# Side-chain replacements in a minibinder against threonylcarbamoyl-AMP synthase

The surface this binder covers on bacterial threonylcarbamoyl-AMP synthase is built from short helices and their connecting loops. Leucine and isoleucine side chains form a hydrophobic patch, bordered by several acidic residues.

The target's sequence: MISRHTLRRATGVLAAGGVIAYPTEGVFGLGCLPGNAAAVQRILEMKNRNSNLGFILVASSIDQLLPYIGQLGDKPLARLLAREKLPVTWVVAASAEAPRWITGDRDTIAVRISRHPIVRALCEAADSALVSTSANISGRPPASSRLAVQRMFGGLVDMITPGETGGLGGPTELRDADTGKLLRAGPKK

The starting binder, a 65-residue minibinder: MEFFSPNFPLSDEDEELLEKVYKYLKHRPGVPRFFPILFRELPPEEAMRIFRRILRRFERRRARQ

A model of the two together, with the target as the first chain:
């Protein structure tokens, strides 16, 4: 799927404070290491996005999220760990140490443990969660192919990984982890 | 182990690992609940892989100090 060479290149870009485009469950995302404020700022500018909105973090395992999430009750933790048929992004309490450029104006953070093989490989190789936001300029449809990403962001990102989206057909649904309440609908099943 | 009573057997090596992870996490609120919830929600082998990753992450942080 993704070669060791490509993973080493991607992690080198991330470690240097770069921005990558990579496929996720439904759309291509733009991402960087969560601690890199300058990289996050580049993403905000590429997308013309308000910094108050915050970002999603994707991870391959919960240990990568521990620096960013606050105390969770039993239900939010169980929901975050659950193996859902369709992917869900969970809004959970944020750690006091979570960077404001990730949380925006909220005291919560949106997180997902992804089963997409390329997302997992990137997170494992970087040994870190990654920032994830749809590859679109605000108000426009997000890119669902590598070609669309290249057309929209090819001169702006430092790397576009190979691979295809997971076929979800759009961004994941977003839910409150404490209540289960739907906050943003996902694609039709 | 006094912080967590599993209802399944653990090897001596796995118990030692969990005790090390507990020592690193014990100051965070809710830590005793984290252990049984992971084993409840995940297969034991997956939960143990997560605990190994947690330990590795803390040990790397210490090495950088």
């Amino acid at each position: 799927m993704i070669s060791r060479h490509t993973l080493r290149r991607a992690t080198g870009v991330l470690a240097a404070g770069g921005v990558i485009a990579y496929p996720t469950e439904g759309v291509f995302g733009l991402g960087c290491l969560p601690g890199n404020a300058a990289a996050v700022q580049r993403i905000l500018e590429m997308k013309n996005r308000n910094s108050n909105l915050g970002f999603i973090l994707v991870a391959s395992s919960i240990d990568q999220l521990l620096p960013y999430i606050g105390q969770l009750g039993d239900k939010p933790l169980a929901r975050l760990l659950a193996r859902e048929k369709l992917p869900v992004t969970w809004v959970v309490a944020a750690s006091a140490e979570a960077p404001r450029w990730i949380t925006g104006d909220r005291d919560t953070i949106a997180v997902r443990i992804s089963r997409h093989p390329i997302v997992r490989a990137l997170c494992e190789a970087a040994d870190s969660a990654l920032v994830s936001t749809s590859a679109n300029i605000s108000g426009r449809p997000p890119a669902s192919s590598r070609l669309a990403v290249q057309r929209m962001f090819g001169g702006l990102v430092d790397m576009i990984t190979p691979g295809e989206t997971g076929g979800l057909g759009g961004p994941t649904e977003l839910r409150d982890a404490d209540t289960g309440k739907l906050l943003r609908a996902g694609p039709k099943k | 182990m006094e912080f967590f009573s599993p209802n399944f057997p653990l090897s001596d090596e796995d118990e030692e690992l969990l005790e090390k992870v507990y020592k690193y996490l014990k100051h965070r609120p809710g830590v005793p609940r984290f252990f049984p919830i992971l084993f409840r929600e995940l297969p034991p082998e997956e939960a143990m892989r997560i605990f190994r990753r947690i330990l590795r992450r803390f040990e790397r942080r210490r090495a950088r100090q």

The binder meets this surface mainly with its second and third helices. All the structures and effects on binding described here come from calculation rather than experiment. Each design makes replacements in the template, meaning the best binder so far, and is compared with it.

## Design 1: L42N+F58L

Binder L42, in the loop after the second helix, rests on the target's L81, while F58 in the third helix has no regular partner on the target. The variant's predicted binding falls far short of the template's, and no reliable pose emerges. A polar amide is probably a poor neighbor for leucine, although F58L could also disturb the binder's own packing.

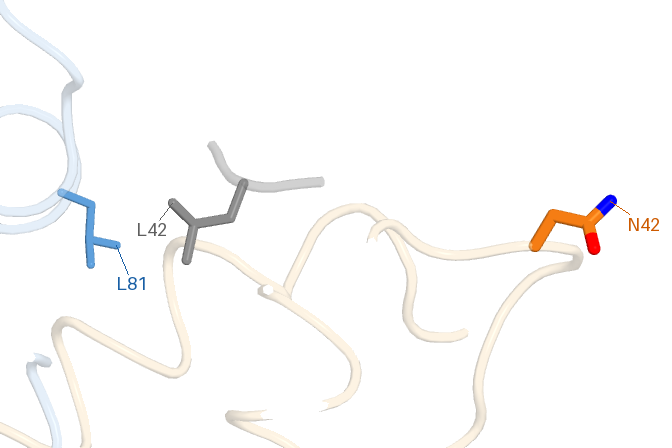
L42N beside target L81, overlaid on the template's pose, with the old side chain gray, the new one orange and target residues blue. Throughout, dashed lines are the polar contacts of just the one model drawn; the text goes by what most predictions agree on, which may be fewer bonds.

## Design 2: E41D+R57K

E41, in the binder's second helix, lies against target A78 and L81. R57, in the third, forms salt bridges with target D63 and D127, hydrogen-bonds to the D127 backbone and touches Q64.

The predicted outcome is a large loss, with no dependable placement on the target. Both charges are preserved, so geometry may be the trouble: aspartate is shorter than glutamate, and lysine lacks the broad guanidinium group that lets arginine span several acceptors.

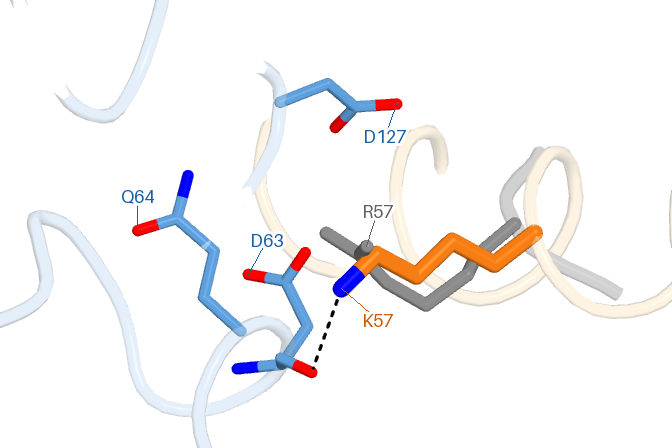
R57K with target D63, Q64 and D127.

## Design 3: P29A+E41D

Binder P29 begins the second helix and leans on target Q71, and E41 covers target A78 and L81. When these replacements enter the template, modelled binding declines steeply and the pose becomes uncertain. E41D is shared with the previous design, which casts suspicion on drawing a carboxylate closer to a hydrophobic surface. Losing the rigid proline may matter too.

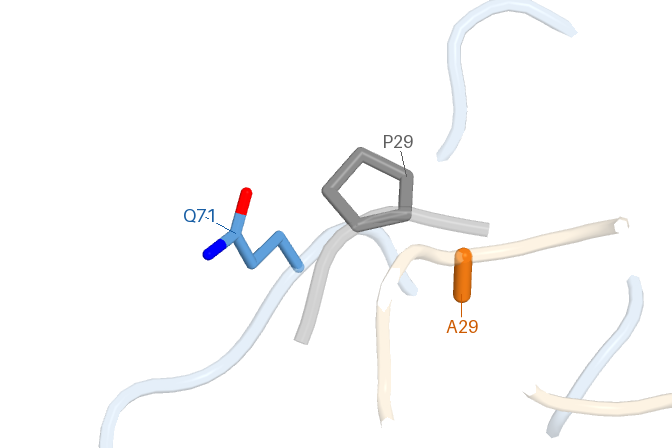
P29A near target Q71, overlaid on the template's pose.

## Design 4: E46Y+R53N

In the binder's third helix, E46 pairs with target R83 and R53 lies against target D63. E46Y+R53N is expected to weaken binding greatly, and the complex cannot be modelled with confidence. Each replacement removes a charge opposite to that of its target neighbor, so either could be responsible.

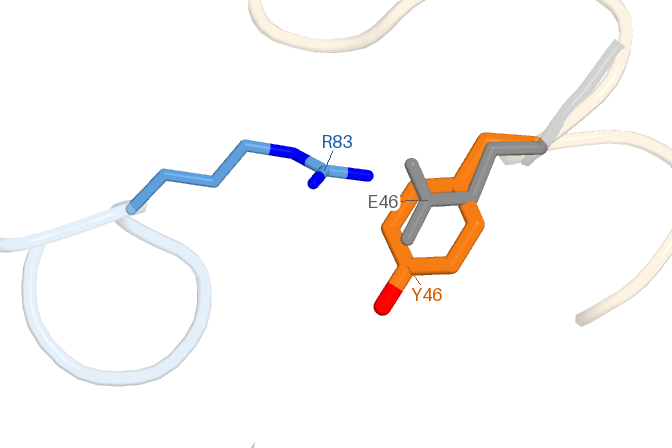
E46Y near target R83, overlaid on the template's pose.

## Design 5: I54V+R57I

Binder I54 sits on target D63 and L66, one turn from R57 and its salt bridges to target D63 and D127. This variant badly underperforms the template in predicted binding and finds no convincing pose. Isoleucine cannot reproduce any of the arginine's polar bonds, which seems the likelier cause, though valine also takes a little bulk away from target L66.

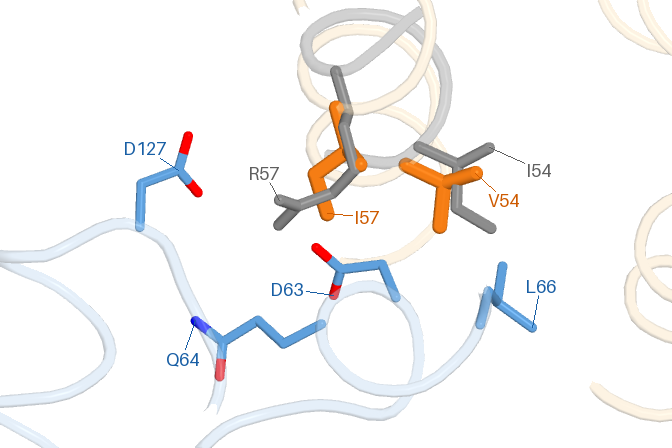
I54V+R57I with target D63, Q64, L66 and D127, overlaid on the template's pose.

## Design 6: P44T

P44 starts the binder's third helix and makes no lasting contact with the target. The computed result is a loss. Threonine also stays off the target, while binder I50 picks up target D63 and binder R57 leaves target Q64. These changes explain little; perhaps proline helps set the start of the helix.

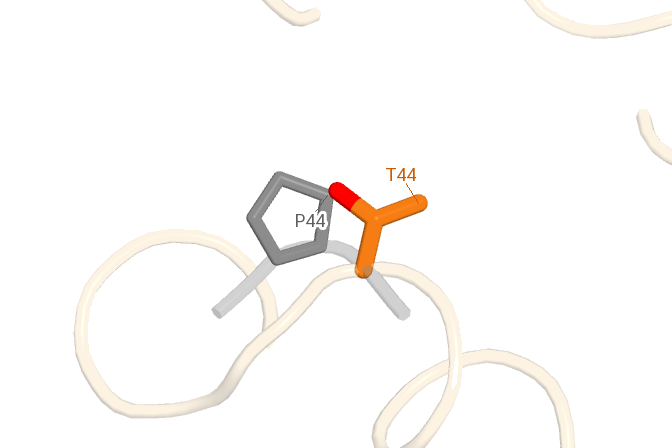
P44T, with no target residue near enough to draw.

## Design 7: I50T

I50, in the binder's third helix, contacts the target's I62. With threonine there, predicted binding declines and no trustworthy pose remains. Threonine keeps the branched shape but is smaller and carries a hydroxyl, so this lone replacement suggests that target I62 needs a fully hydrophobic partner.

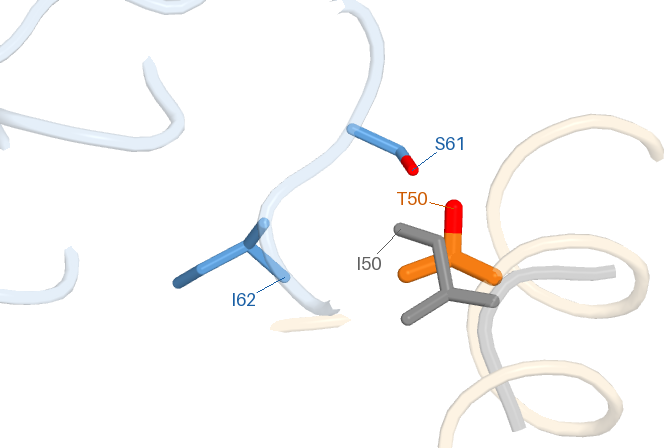
I50T beside target S61 and I62.

## Design 8: I37T+R60Y

Binder I37 lies on target D74 and L77 from the second helix, and R60, late in the third, forms a salt bridge with target D127. The pair is expected to weaken binding severely, leaving the binder's position unresolved. A hydroxyl against target L77 and the loss of a charge beside D127 are both plausible costs, and this design cannot separate them.

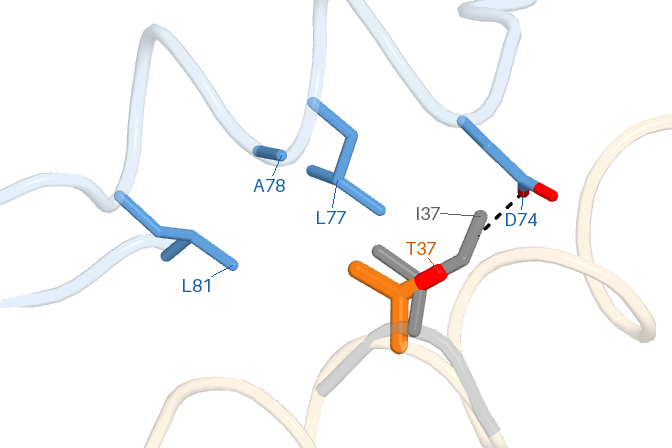
I37T with target D74, L77, A78 and L81.

## Design 9: I37K+L38M

These second-helix neighbors cover target D74 and L77 (binder I37) and target L81 (binder L38). Predicted binding is far below the template's, with no reliable pose. Lysine might in principle pair with target D74, but it also brings charge to the leucine patch. Flexible methionine may fit that patch less snugly as well.

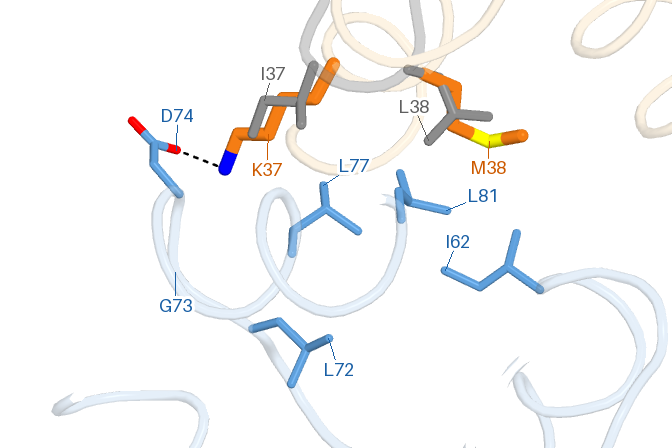
I37K+L38M with target residues including D74, L77 and L81.

## Design 10: F8Y

F8 lies in the binder's N-terminal loop, without a consistent contact on the target. The outcome for predicted binding is a loss. Tyrosine makes no steady contact either, and binder R57 again slips off target Q64. The interface offers no clear reason for the cost of the added hydroxyl.

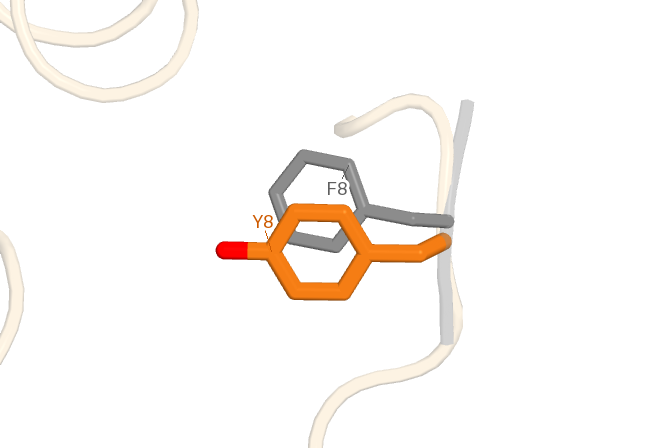
F8Y, with no target residue close enough to show.

## Design 11: R53S

Binder R53 rests against target D63, near the acidic E124 and D127. When serine takes its place, computed binding declines and the pose is no longer well defined. Like the asparagine tried earlier, serine is short and neutral, so this acidic corner seems to favor a long, positive side chain.

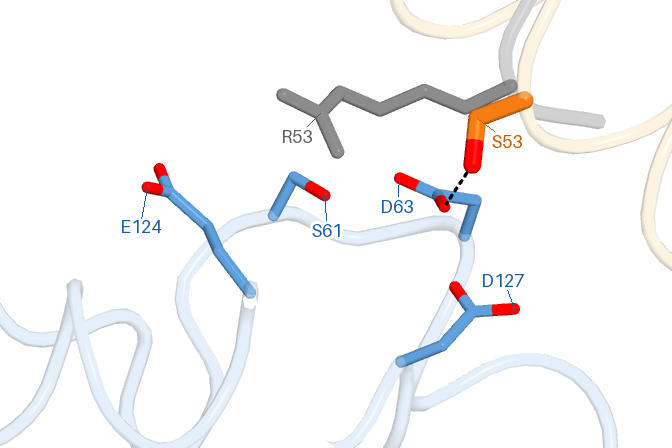
R53S with target S61, D63, E124 and D127.

## Design 12: I37L+E41K+I50M

Binder I37 touches target D74 and L77, E41 touches target A78 and L81, and I50 touches target I62. Together these replacements are expected to weaken binding sharply, and no credible pose is found. Leucine and methionine stay hydrophobic but lose the β-branch, while lysine keeps a charge over a nonpolar surface. Any of these could spoil the fit.

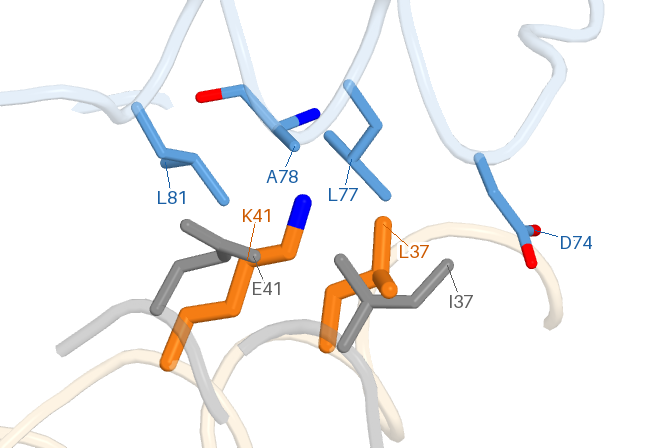
I37L and E41K with target D74, L77, A78 and L81, overlaid on the template's pose.

## Design 13: L25I

L25 belongs to the binder's first helix and has no steady hold on the target. The variant's predicted binding roughly parallels the template's. Isoleucine stays out of the interface too, as suits a mild exchange at this position. The starting binder remains the template.

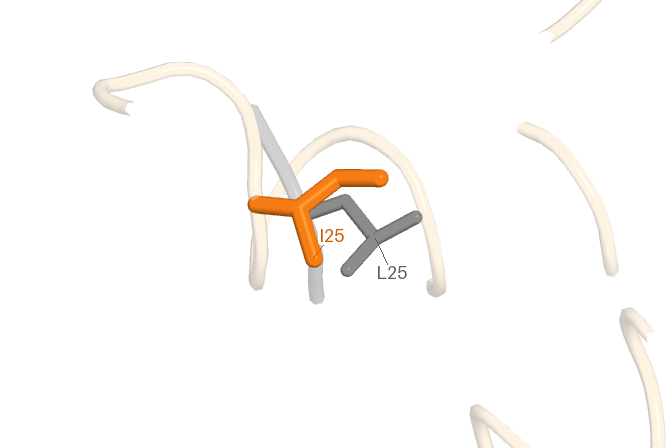
L25I, with no target residue within drawing range.

## Design 14: I37V+R64A

Binder I37 contacts target D74 and L77, whereas R64, near the C-terminus, has no regular target partner. The computed outcome is an improvement, and this design becomes the template.

V37 keeps the old contacts and adds target A78, while A64 stays off the target. Unlike threonine, lysine and leucine, valine is both nonpolar and β-branched, and its smaller size may let the helix settle closer. R64A could contribute as well. Binder R57 loses target Q64 here too, so that contact appears dispensable.

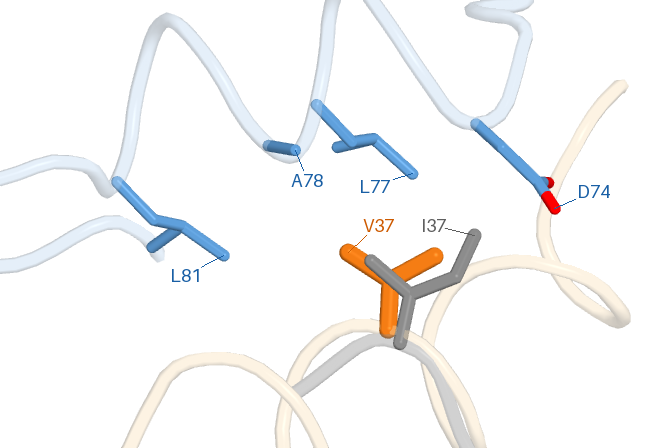
I37V with target D74, L77, A78 and L81.

## Design 15: G30Y+L38I+E41V

All three positions are in the binder's second helix. G30 only grazes target Q71 and L72, L38 sits on target L81, and E41 covers target A78 and L81. With these replacements, predicted binding improves, and all are carried forward.

Y30 reaches target L66 and I69, while I38 and V41 keep their predecessors' partners. Elsewhere, binder R28 and R53 form salt bridges with target E97 and E124, respectively, and binder P29 meets target G70. The ring probably fills space that glycine left open, and valine should suit a nonpolar surface better than glutamate, aspartate or lysine. The credit cannot be divided among them.

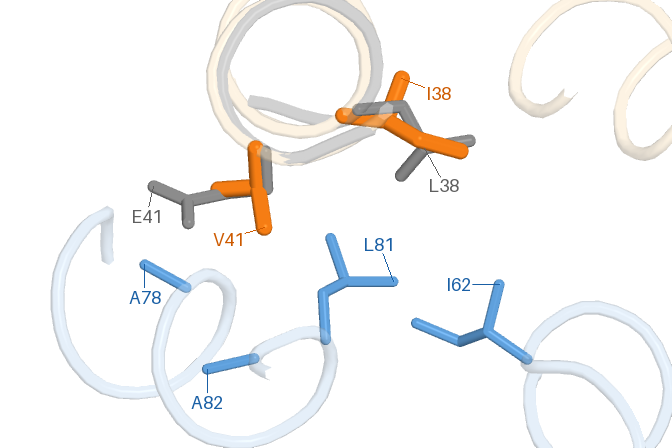
L38I and E41V with target I62, A78, L81 and A82.

## Design 16: S5E+L25I

Neither S5, in the binder's N-terminal loop, nor L25, in its first helix, holds a contact with the target. S5E+L25I is expected to improve binding, and it becomes the template.

Both new residues remain outside the interface. Binder R28 actually loses its bonds to target E97 and the L66 backbone, and binder F34 leaves target L77, so the contacts do not account for the gain. L25I alone made little difference, which hints at S5E, but that comparison used an earlier template.

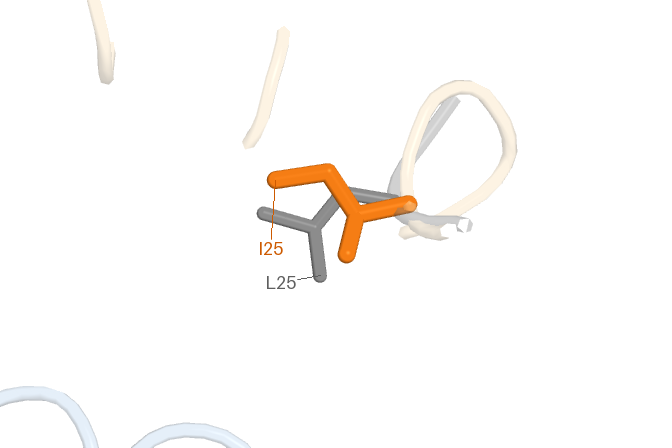
L25I, with no target residue near enough to include.

## Design 17: F34L

F34, in the binder's second helix, now lies against target I62 and L66. The leucine variant outperforms the template in predicted binding and takes its place.

The pose shifts, with L34 nestling among target L66, I69 and L72. Binder R33 gains a hydrogen bond to the target's L66 backbone, P29 moves from target G70 and Q71 to E97, and Y30 trades target I69 for P67. The smaller aliphatic side chain probably fits this hydrophobic spot better than a rigid ring, letting the helix reseat.

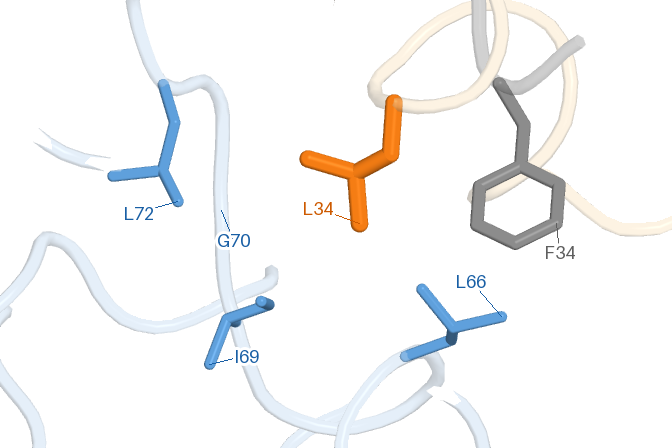
F34L with target L66, I69, G70 and L72, the old binder overlaid on the new pose.

## Design 18: K26A+I50T

Binder K26, in the loop after the first helix, has no stable target contact, and I50 still rests on target I62. The predicted outcome is a large loss, so neither replacement is kept.

A26 stays clear of the target, and T50 scarcely reaches target I62. The pose moves again, undoing the contacts that binder P29, Y30 and R33 had just gained. In exchange, binder R33 pairs with target D74, V37 meets target A78 and V41 meets target L81. Since I50T was costly alone, it is the likelier cause, though K26A may add to it.

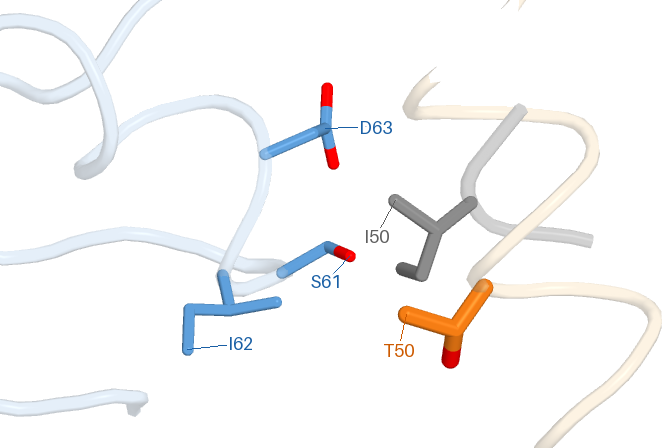
I50T with target S61, I62 and D63.

## The best design

Design 17 is the best overall, carrying S5E+L25I+G30Y+F34L+I37V+L38I+E41V+R64A. Its predicted binding is far better than the starting binder's, and its interface is modelled with confidence.

Its sequence: MEFFEPNFPLSDEDEELLEKVYKYIKHRPYVPRLFPVIFRVLPPEEAMRIFRRILRRFERRRAAQ

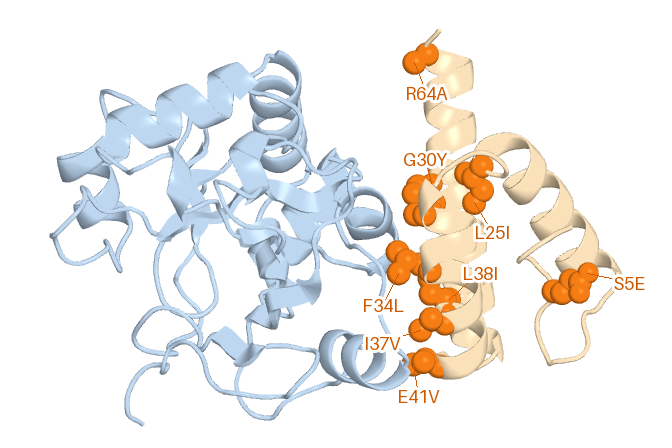
The final complex, with the target pale blue, the binder pale orange and the side chains that differ from the start as orange spheres.

## What this target wants from a binder

The predictions favor compact hydrophobic side chains along the binder's second helix: leucine at 34 against target L66, I69 and L72, and valines at 37 and 41 over target D74, L77 and A78. Binder Y30 extends this face to target P67, L42 covers target L81, and I50 covers target I62. Of these, positions 34 and 50 have the support of single replacements.

Around that patch, the models favor arginines facing the target's acids. Binder R53 pairs with target D63 and E124, R57 with D63 and D127, R60 with D127, and R40 with D74. Binder R33 pairs with target E97 and hydrogen-bonds to the target backbone at L66, I69 and Q71.

The predictions argue against polar or charged replacements at binder positions 37, 41, 42 and 50, and against giving up the third helix's interface arginines, although much of that evidence comes from combined replacements. Positions away from the interface also deserve care, since P44T and F8Y each lower predicted binding without a steady contact on the target.